# Reading an antibody interface on a turtle pyrin domain, one substitution at a time

The target is a pyrin domain-containing protein from Cryptodira, the hidden-necked turtles, and the binder is an antibody Fv with one heavy and one light variable domain. Residues are numbered sequentially along each chain as shown, not by an antibody scheme.

Target sequence: MAKTLRDRLLDTIRELGESDLKMFKDKLNNFQPKPGFNSIRWGELERADAVEITRLLVNYYEQDYAVEVARKVLEDMDKKNLAHNLFQATEKGE

Starting binder, heavy chain then light chain: VH: QVQLVQSGAEVKKPGSSVKVSCKASGGTSNGGIIGWVRQAPGQGLEWVGSVYTNSGVPNYARKFQGRVTITADKSSNIAYMELTSLRFEDTAVYYCARIRLALSSSDSSSISYVMDVWGQGTTVTVSS VL: QSALTQPPSASGSPGQSVTISCTGTYNDVEEIGGVSWYQQHAGKVPKLMIFETSNRPSGVPDRFSGSKSGNTASLTVSGLQAEDEADYYCSSYNDDTWTFVFGGGTKLTVL

The predicted pose of the binder on its target:
């Protein structure tokens, strides 16, 4: 069964180590989303694990935009290989 | 498989409004993005705007801001495009399309979306 | 606003290759990532032929190919067939304004 965008998002966030995950949450909390969407509050992110972060992204931004947001946050963290892998999930899943 | 079925042709007078519907079938309950593109007779494709069907968040081409409202009813999987203060120049075929994030190799600095499924089109004729 | 410029027409004989260009007039090509190409036969709905500059959806023949150099994207149709006669539109997505833009279209004629 092919992975969903949600599954690929979760897999990518799970590759972050503890220090990088903290930075991801900080960057995500400060991310300025497109008009009509809200920033995710720190109180929701502070103790969130990869599963919870994935749920928050999809609930706040819907599946397609959530992937866009995650990629932009990863690029802001200089995690270009992870950000690129999120777009190329189909190619990497070979 | 997602299929998009649009409402029937409309004939409208200048100054009136039109509301076109686009029903999605075979899609996921997690929502998606529906875009609207029009094509005047003998002319090219023109972006009108979009809506995120779960959240109802719209986005409009600058040309149409103030005259267009794009909405979605999540429970029925129907998106709507309403265009007001119609002019003769608004005569066109109006398409809805499903917008998806492109899943492929790309420059990591860029984001790409595509319109991979199109409705059959709705002809709107503005005539006195 | 941003614009994508295409030649209004292109032509070729059966079996030849034809290339259609799509040139950005602002930062659209560099800011938006890939360019998509849509085919529209007369009286029909558009069909996605190329996405992300060079990728083909399932079911699109490999004689359709895409590339990009600088601010210009190109659609190449090799082994030209009569059924390829159609209008072709390039498109890009601007992730700063969250809008699409289309080129003006190119009418491809098979001689």
């Amino acid at each position: 069964m092919a992975k969903t965008l949600r599954d690929r998002l979760l897999d990518t966030i799970r590759e972050l180590g503890e220090s990088d995950l903290k930075m991801f949450k900080d960057k995500l909390n400060n991310f300025q989303p497109k008009p009509g969407f809200n920033s995710i509050r720190w109180g929701e992110l502070e103790r969130a694990d990869a599963v919870e972060i994935t749920r928050l992204l999809v609930n706040y931004y819907e599946q397609d935009y959530a992937v866009e947001v995650a990629r932009k946050v990863l690029e802001d963290m200089d995690k270009k290989n992870l950000a690129h892998n999120l777009f190329q999930a189909t190619e990497k899943g070979e | 498989q997602v299929q998009l079925v649009q409402s029937g042709a409309e004939v409208k007078k200048p100054g009136s409004s039109v509301k076109v519907s686009c029903k999605a079938s075979g899609g996921t309950s997690n929502g998606g993005i529906i875009g609207w593109v029009r094509q005047a007779p003998g002319q090219g494709l023109e972006w009108v705007g979009s809506v995120y069907t779960n959240s109802g968040v719209p986005n409009y081409a600058r040309k149409f801001q103030g005259r267009v409202t794009i909405t979605a009813d999540k429970s029925s999987n129907i998106a709507y495009m309403e265009l007001t203060s119609l002019r003769f120049e608004d005569t066109a075929v109006y398409y809805c399309a499903r917008i998806r994030l492109a899943l492929s190799s790309s420059d990591s600095s860029s984001i790409s979306y595509v319109m991979d499924v199109w409705g059959q089109g709705t002809t709107v004729t503005v005539s006195s | 606003q941003s614009a994508l410029t295409q030649p209004p027409s292109a032509s070729g004989s059966p079996g030849q290759s034809v290339t259609i260009s799509c040139t950005g007039t602002y930062n659209d090509v560099e800011e938006i990532g890939g360019v998509s190409w849509y085919q529209q036969h007369a009286g029909k709905v558009p069909k996605l032929m190329i996405f992300e500059t060079s990728n083909r959806p399932s079911g699109v023949p490999d004689r359709f190919s895409g590339s990009k150099s600088g601010n210009t994207a190109s659609l190449t149709v090799s082994g030209l067939q009569a059924e390829d006669e159609a209008d072709y539109y390039c498109s890009s997505y601007n992730d700063d304004t969250w809008t699409f833009v289309f080129g003006g279209g190119t009418k491809l004629t098979v001689l």

Everything below is computed: the complexes are predicted structures, and each verdict comes from judging those predicted interfaces, not from a binding measurement.

The site combines helical surface with nearby loops. Target Lys34, Pro35, Gly36 and Phe37 form one loop patch. Target Asn59, Tyr60, Glu62, Asp64, Tyr65 and Glu68 bring a mix of aromatic and acidic groups, Arg71 and Lys72 add positive charge, and His84 through Ala89 line another edge. Pyrin domains generally work by assembling with other pyrin domains.

In the starting model, heavy-chain Tyr52, Asn54, Ser55 and Val57 cover the Phe37 and Glu62 area. The long third heavy-chain loop runs across Asp64, Glu68 and Phe87, and light-chain Trp98 sits against Lys34 and Pro35. Each round below is compared with the incumbent, meaning the best design so far.

## Heavy-chain Y52N/light-chain N55R

This round joins heavy-chain Y52N to light-chain N55R, and the pair is a far poorer predicted binder than the starting design, which stays the incumbent. Heavy-chain Tyr52 hydrogen-bonds to target Lys34 and rests against Phe37, Glu62 and Tyr65. Light-chain Asn55 has no lasting contact. The variant has no reliable predicted placement, so its new contacts can't be read. A likely factor is that Asn is too small and polar to replace the Tyr ring, though the Arg change is not separated from it.

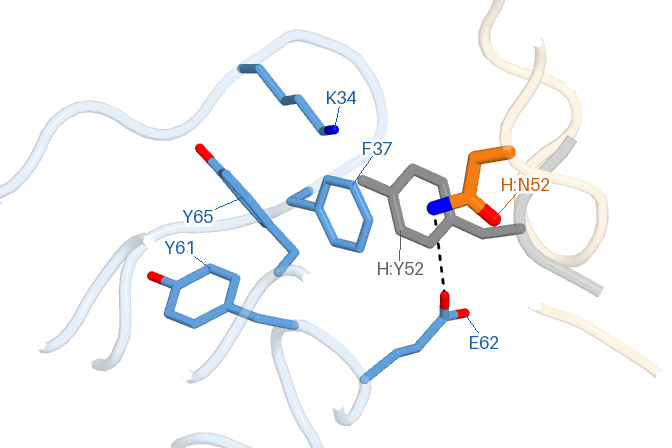
Heavy-chain Y52N, with the old side chain in gray, the new one in orange, and target residues including Lys34, Phe37, Glu62 and Tyr65 in blue. Only one of the repeated predictions is pictured each time, with dashes for its possible hydrogen bonds; the text goes by what most predictions agree on, which may be fewer bonds.

## Light-chain W98T

With light-chain W98T as the only change, the design becomes a far poorer predicted binder, and Trp98 stays. In the incumbent, this residue lies against target Lys34 and Pro35. The model of the Thr variant is too uncertain to show what replaces those contacts. Since nothing else changes, the loss belongs to this position, probably because Thr offers much less surface than Trp's broad aromatic side chain.

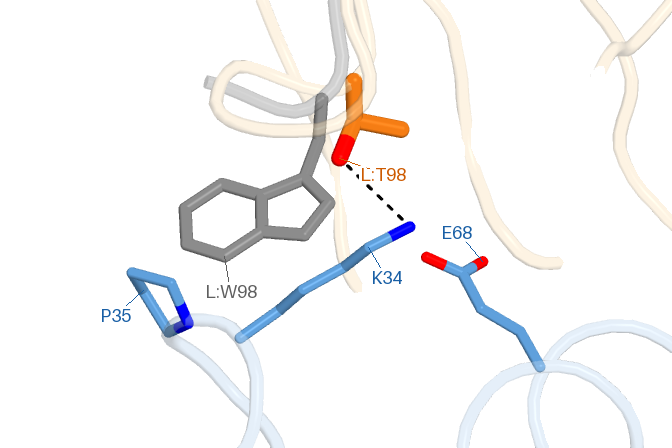
Light-chain W98T beside target Lys34, Pro35 and Glu68.

## Heavy-chain Y52F

Heavy-chain Y52F is a better predicted binder than the incumbent and takes its place. The substitution removes only Tyr's hydroxyl group. The hydrogen bond to target Lys34 goes with it, while the ring keeps its contacts with Phe37, Glu62 and Tyr65. Elsewhere, heavy-chain Arg100 gains a salt bridge with target Asp64. The gain suggests that the aromatic ring matters more here than the hydroxyl, with the new charge pair perhaps helping.

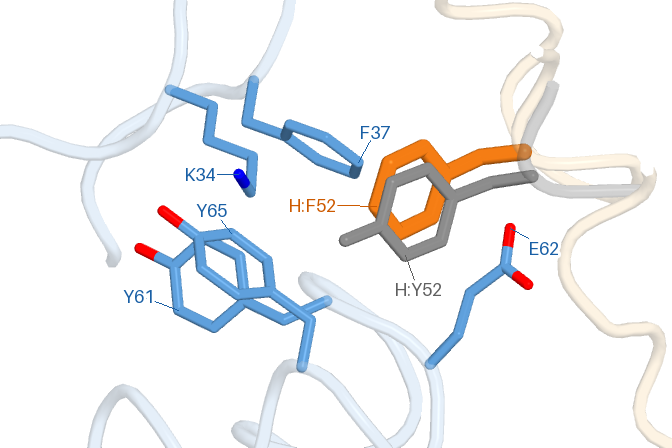
Heavy-chain Y52F near target Lys34, Phe37, Glu62 and Tyr65.

## Heavy-chain S55Q/light-chain N55E

Heavy-chain S55Q and light-chain N55E arrive together, and the result is a better predicted binder; both are carried forward. Heavy-chain Ser55 makes a hydrogen bond to target Glu62 through its backbone. Gln55 instead lies against Phe37, Tyr60 and Glu62, and its side chain hydrogen-bonds to the backbone of Asn59.

Heavy-chain Ile33 now touches Glu62, and Leu103 and Ser104 pick up contacts with Ala89, while heavy-chain Asn54 loses its contacts with Glu62. Gln's longer side chain plausibly helps by reaching more of the target. Light-chain residue 55 has no lasting contact before or after, but its contribution is not tested separately.

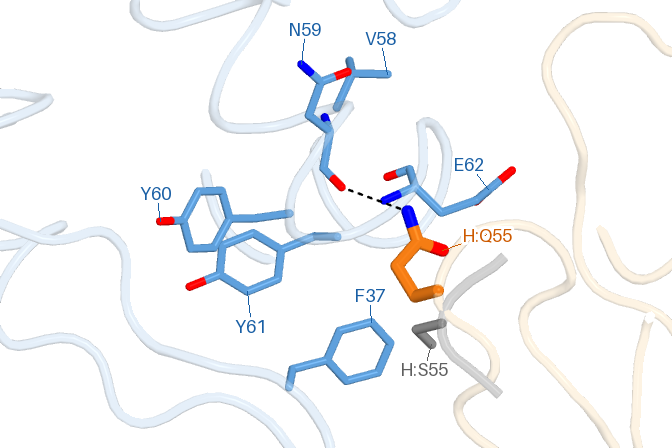
Heavy-chain S55Q with target Phe37, Asn59, Tyr60 and Glu62 among the residues drawn.

## Heavy-chain I111W/light-chain D95E

Here heavy-chain I111W is combined with light-chain D95E, giving a far poorer predicted binder, so neither is kept. Heavy-chain Trp111 retains Ile's contacts with target Glu68, Lys72 and Phe87 and adds Arg71. The visible losses are on the light chain. Asp95 has salt bridges with Lys34 and Lys72 plus a backbone hydrogen bond to Lys34, and Glu95 has none of these.

What remains at light-chain 95 is an acid close to target Glu68, which has the same charge. Losing the attractive charge pairs may explain the drop, but heavy-chain Asp107 also leaves His84, and the two substitutions can't be told apart.

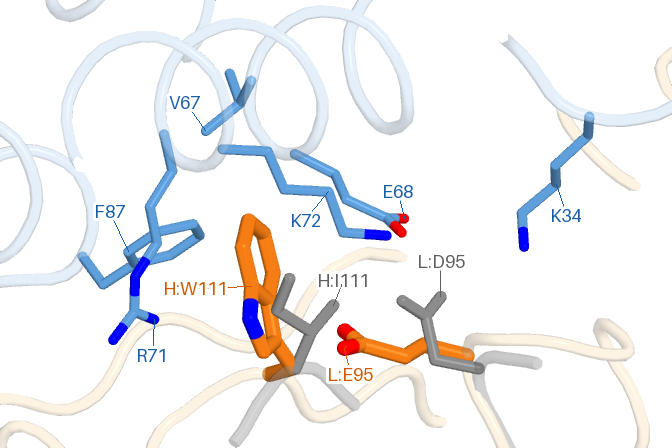
Heavy-chain I111W and light-chain D95E, with target Lys34, Glu68, Arg71, Lys72 and Phe87 among the residues drawn.

## Heavy-chain N30L/Y113W

Both substitutions in this round, N30L and Y113W, are on the heavy chain; together they make a far poorer predicted binder, and the incumbent stands. Position 30 has no lasting target contact as either Asn or Leu. Tyr113 hydrogen-bonds to target Glu68, whereas Trp113 gives that up and lies against Asp64.

Ile33 also loses Glu62, and light-chain Asp95 loses its backbone hydrogen bond to Lys34, although Ile111 gains contact with Arg71. The missing polar contact with Glu68 is a reasonable suspect, not a proven cause.

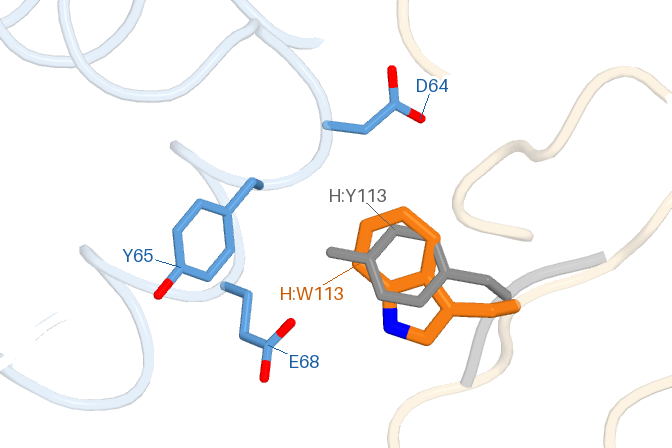
Heavy-chain Y113W near target Asp64, Tyr65 and Glu68.

## Heavy-chain N54R/Q55R

Two neighboring heavy-chain residues change in N54R/Q55R, and the outcome is about an equal predicted binder, so the incumbent is retained. Arg54 gains contact with target Glu62, including a backbone hydrogen bond. Arg55 keeps Phe37, Glu62 and the hydrogen bond to the backbone of Asn59, and adds a backbone hydrogen bond to Glu62, but loses Tyr60.

Elsewhere, Ile33 leaves Glu62 and Ser109 loses its backbone hydrogen bond to Arg71. The gains and losses may roughly cancel. Notably, no salt bridge to Glu62 appears, despite two added positive charges.

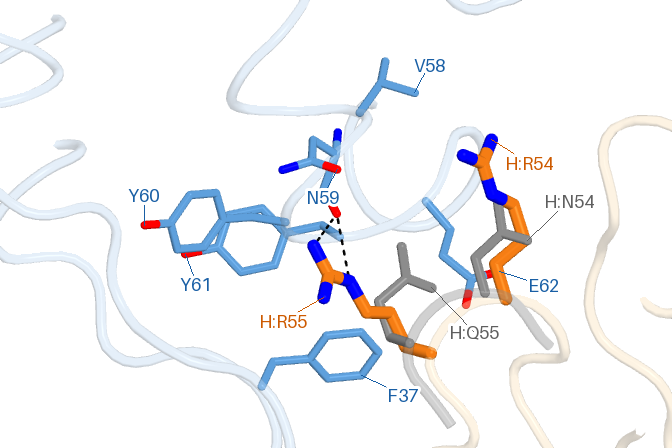
Heavy-chain N54R/Q55R, with target Phe37, Asn59, Tyr60 and Glu62 among the residues drawn.

## Heavy-chain F52S/Y113D

Pairing F52S with Y113D on the heavy chain yields a far poorer predicted binder, and both are dropped. Phe52 covers target Phe37, Glu62 and Tyr65, while Tyr113 hydrogen-bonds to Glu68. The variant's position on the target is unresolved, so the fate of those contacts is unknown. Ser lacks Phe's ring, and Asp would put negative charge near an acidic residue; either could contribute.

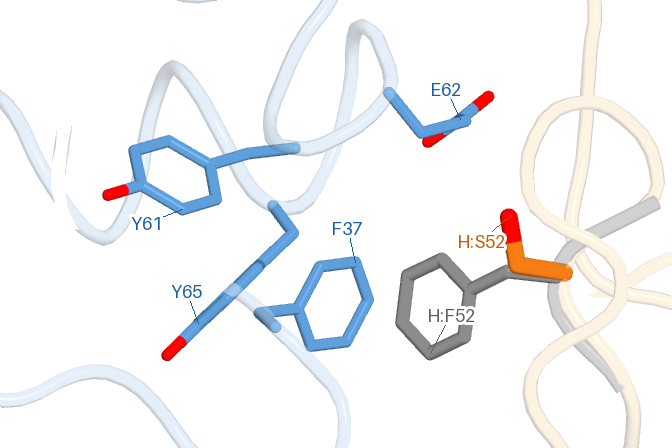
Heavy-chain F52S, laid onto the earlier design's pose, with target Phe37, Glu62 and Tyr65 among the residues drawn.

## Heavy-chain F52S/S105W

F52S returns alongside heavy-chain S105W, and this combination is a poorer predicted binder, by a plain rather than a large margin. The incumbent holds. Ser52 keeps contact with target Phe37 and hydrogen-bonds to Glu62, but loses Tyr65. Trp105 moves from the slight contact Ser105 has with Gln88 and Ala89 to lie against Glu91.

The whole binder shifts. Ile33, Thr53 and Asn54 gain contacts, while Gln55 loses Phe37 and Glu62, and Leu101 loses Phe87. Less nonpolar contact is a plausible reason for the decline, but the shift prevents assigning it to one residue.

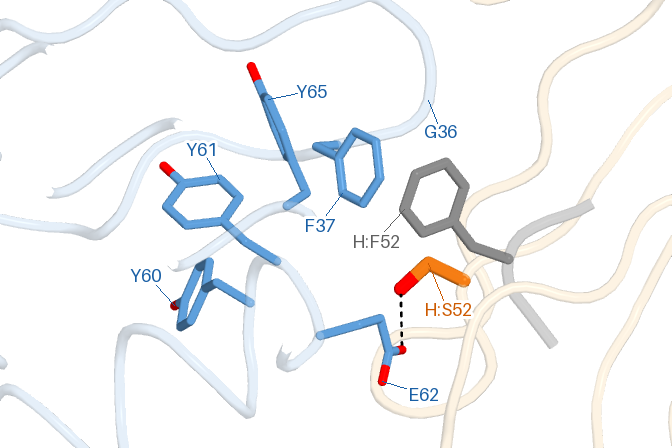
Heavy-chain F52S with target Gly36, Phe37, Tyr60, Glu62 and Tyr65 among the residues drawn.

## Heavy-chain L101S/I111A

The heavy-chain pair L101S/I111A is a far poorer predicted binder and is set aside. Leu101 touches target Asp64, Val67 and Phe87 and makes a backbone hydrogen bond to Asp64; Ile111 rests on Glu68, Lys72 and Phe87. No dependable complex is predicted for the variant. Both substitutions shrink nonpolar side chains, which probably weakens the hold around Phe87, though their separate effects are unknown.

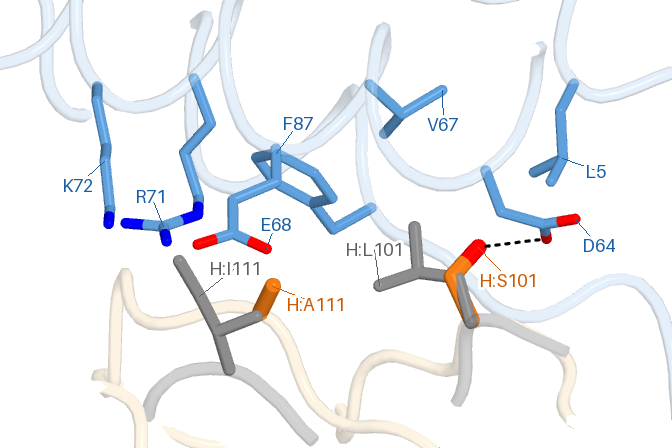
Heavy-chain L101S/I111A with target Asp64, Val67, Glu68, Lys72 and Phe87 among the residues drawn.

## Heavy-chain R100N/S104R

Heavy-chain R100N and S104R together produce a far poorer predicted binder, leaving the incumbent unchanged. Arg100 forms a salt bridge with target Asp64, and Ser104 makes backbone-to-backbone hydrogen bonds with Phe87 and Ala89. The variant's arrangement is too uncertain to interpret. Neutral Asn cannot supply Arg's positive charge, a likely cost, while the effect of the bulkier Arg104 remains unseparated.

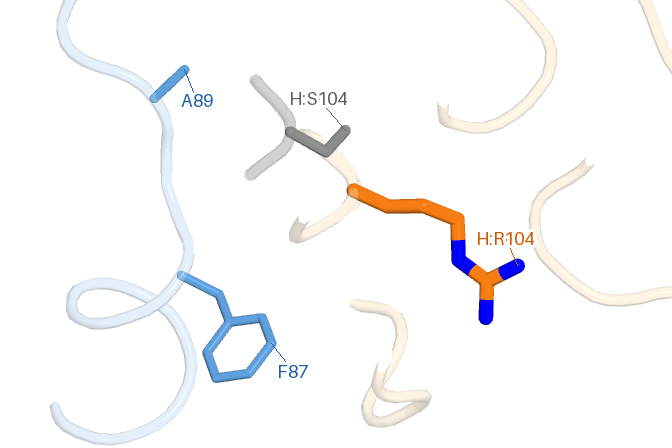
Heavy-chain S104R, laid onto the earlier design's pose, beside target Phe87 and Ala89.

## Heavy-chain G32R/I33K

With G32R and I33K side by side on the heavy chain, the design is a far poorer predicted binder, and neither advances. Gly32 comes only marginally near target Glu62, while Ile33 makes fuller contact with it. Positive charge beside Glu62 might look attractive, yet no trustworthy placement results. The contacts do not explain why.

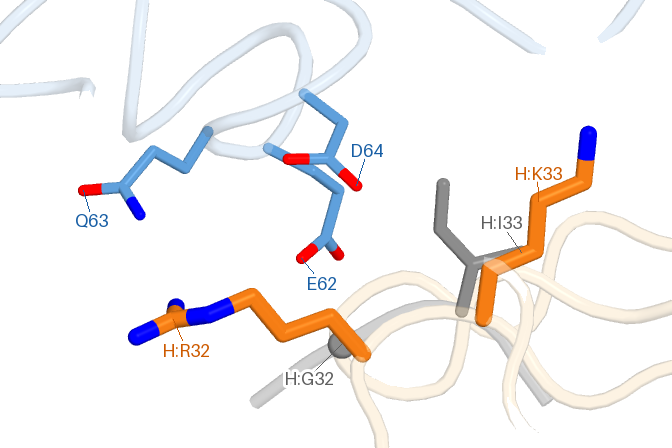
Heavy-chain G32R/I33K near target Glu62, Gln63 and Asp64.

## Heavy-chain I33T/Q55S

I33T and Q55S, again both on the heavy chain, give a far poorer predicted binder, so Ile33 and Gln55 remain. Thr33 has no lasting contact where Ile33 touches target Glu62. Ser55 hydrogen-bonds to Glu62 through both backbone and side chain, but gives up Gln55's contacts with Phe37, Tyr60 and the backbone of Asn59.

Phe52 and Asn54 gain contacts, while light-chain Asp95 loses its salt bridge and backbone hydrogen bond to Lys34. The shorter side chains plausibly cover less of the target, but the pair leaves their shares unresolved.

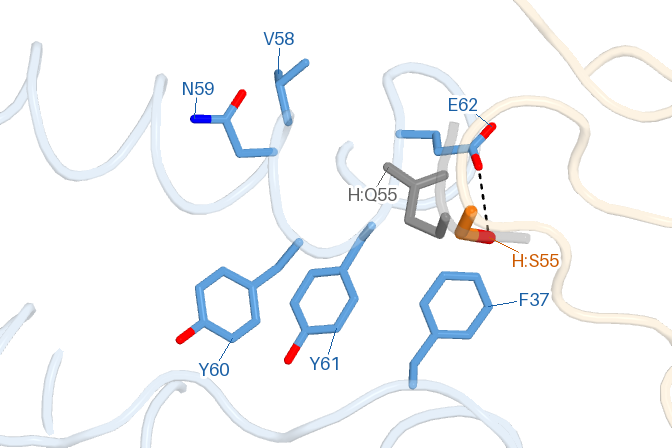
Heavy-chain Q55S with target Phe37, Asn59, Tyr60 and Glu62 among the residues drawn.

## Heavy-chain R100Y

Heavy-chain R100Y, made alone, is a far poorer predicted binder, and Arg100 is retained. Its salt bridge with target Asp64 disappears, leaving Tyr100 with only a slight touch. Asn54 and Gln55 gain contacts with Glu62, while Ile33 loses its own. The most likely reason is the lost positive charge opposite Asp64, which Tyr cannot replace.

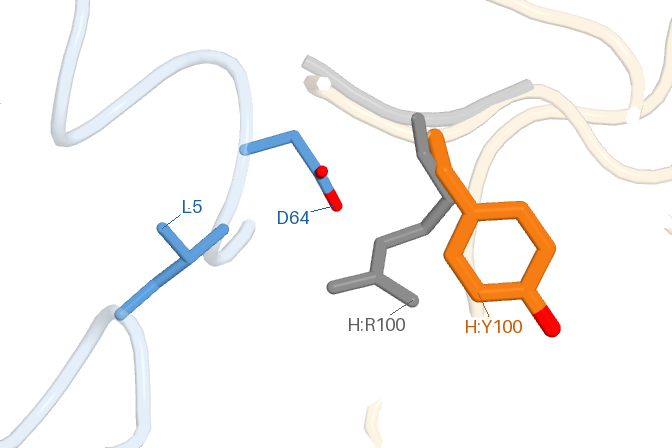
Heavy-chain R100Y near target Leu5 and Asp64.

## Heavy-chain R100Y/light-chain D95F

Adding light-chain D95F to heavy-chain R100Y also gives a far poorer predicted binder than the incumbent, which is unchanged. Tyr100 again lacks the salt bridge to target Asp64. Light-chain Phe95 touches Glu68 but loses Asp95's charge pairs with Lys34 and Lys72 and its backbone hydrogen bond to Lys34.

Contacts from heavy-chain Leu103 and Ser104 to Ala89 vanish too. Because R100Y alone already causes a large drop, this round cannot show how much D95F adds.

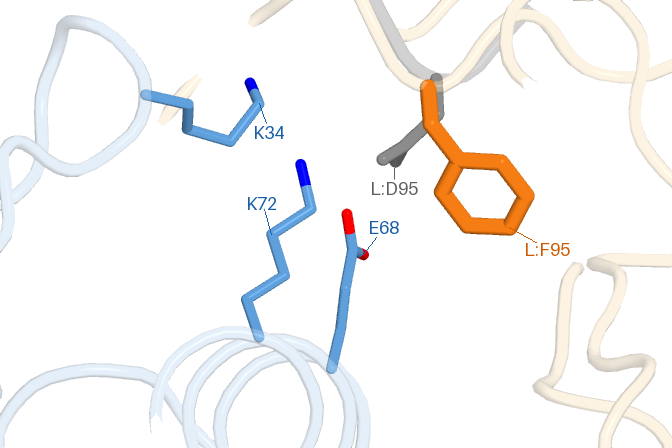
Light-chain D95F near target Lys34, Glu68 and Lys72.

## The final design

The best design carries heavy-chain Y52F/S55Q and light-chain N55E. It is a far better predicted binder than the starting design, and its predicted interface is confident.

Final binder, heavy chain then light chain: VH: QVQLVQSGAEVKKPGSSVKVSCKASGGTSNGGIIGWVRQAPGQGLEWVGSVFTNQGVPNYARKFQGRVTITADKSSNIAYMELTSLRFEDTAVYYCARIRLALSSSDSSSISYVMDVWGQGTTVTVSS VL: QSALTQPPSASGSPGQSVTISCTGTYNDVEEIGGVSWYQQHAGKVPKLMIFETSERPSGVPDRFSGSKSGNTASLTVSGLQAEDEADYYCSSYNDDTWTFVFGGGTKLTVL

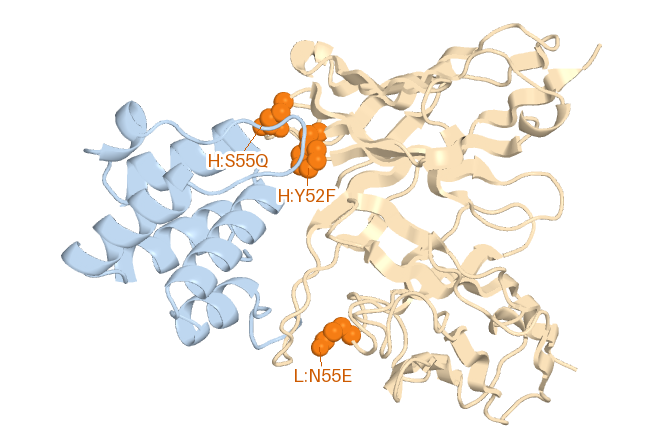
The whole final complex, with the target pale blue, the binder pale orange, and the side chains that differ from the start shown as orange spheres.

## What this target wants from a binder

The predictions favor an aromatic side chain at heavy-chain 52, against target Phe37, Glu62 and Tyr65. Phe improves on Tyr in a direct comparison; Asn and Ser appear only in losing pairs. At heavy-chain 55, they favor a longer polar side chain: Gln arrives in a winning pair, Arg in a neutral one, and a return to Ser in a losing one.

The clearest charge lesson is Arg at heavy-chain 100, facing target Asp64, since replacing it with Tyr alone is very costly. Light-chain Trp98 has equally direct support as a broad aromatic contact near Lys34. Asp at light-chain 95 suits Lys34 and Lys72, although its replacements were tested only alongside other changes.

Keeping Ile33, Leu101, Ile111 and Tyr113 on the heavy chain is also favored, with less certainty about each one. The predictions advise against trimming the nonpolar contacts around Phe87, giving up the charge pair at Asp64, or assuming that extra positive charge near Glu62 will help. Whether the final design binds in reality remains unknown.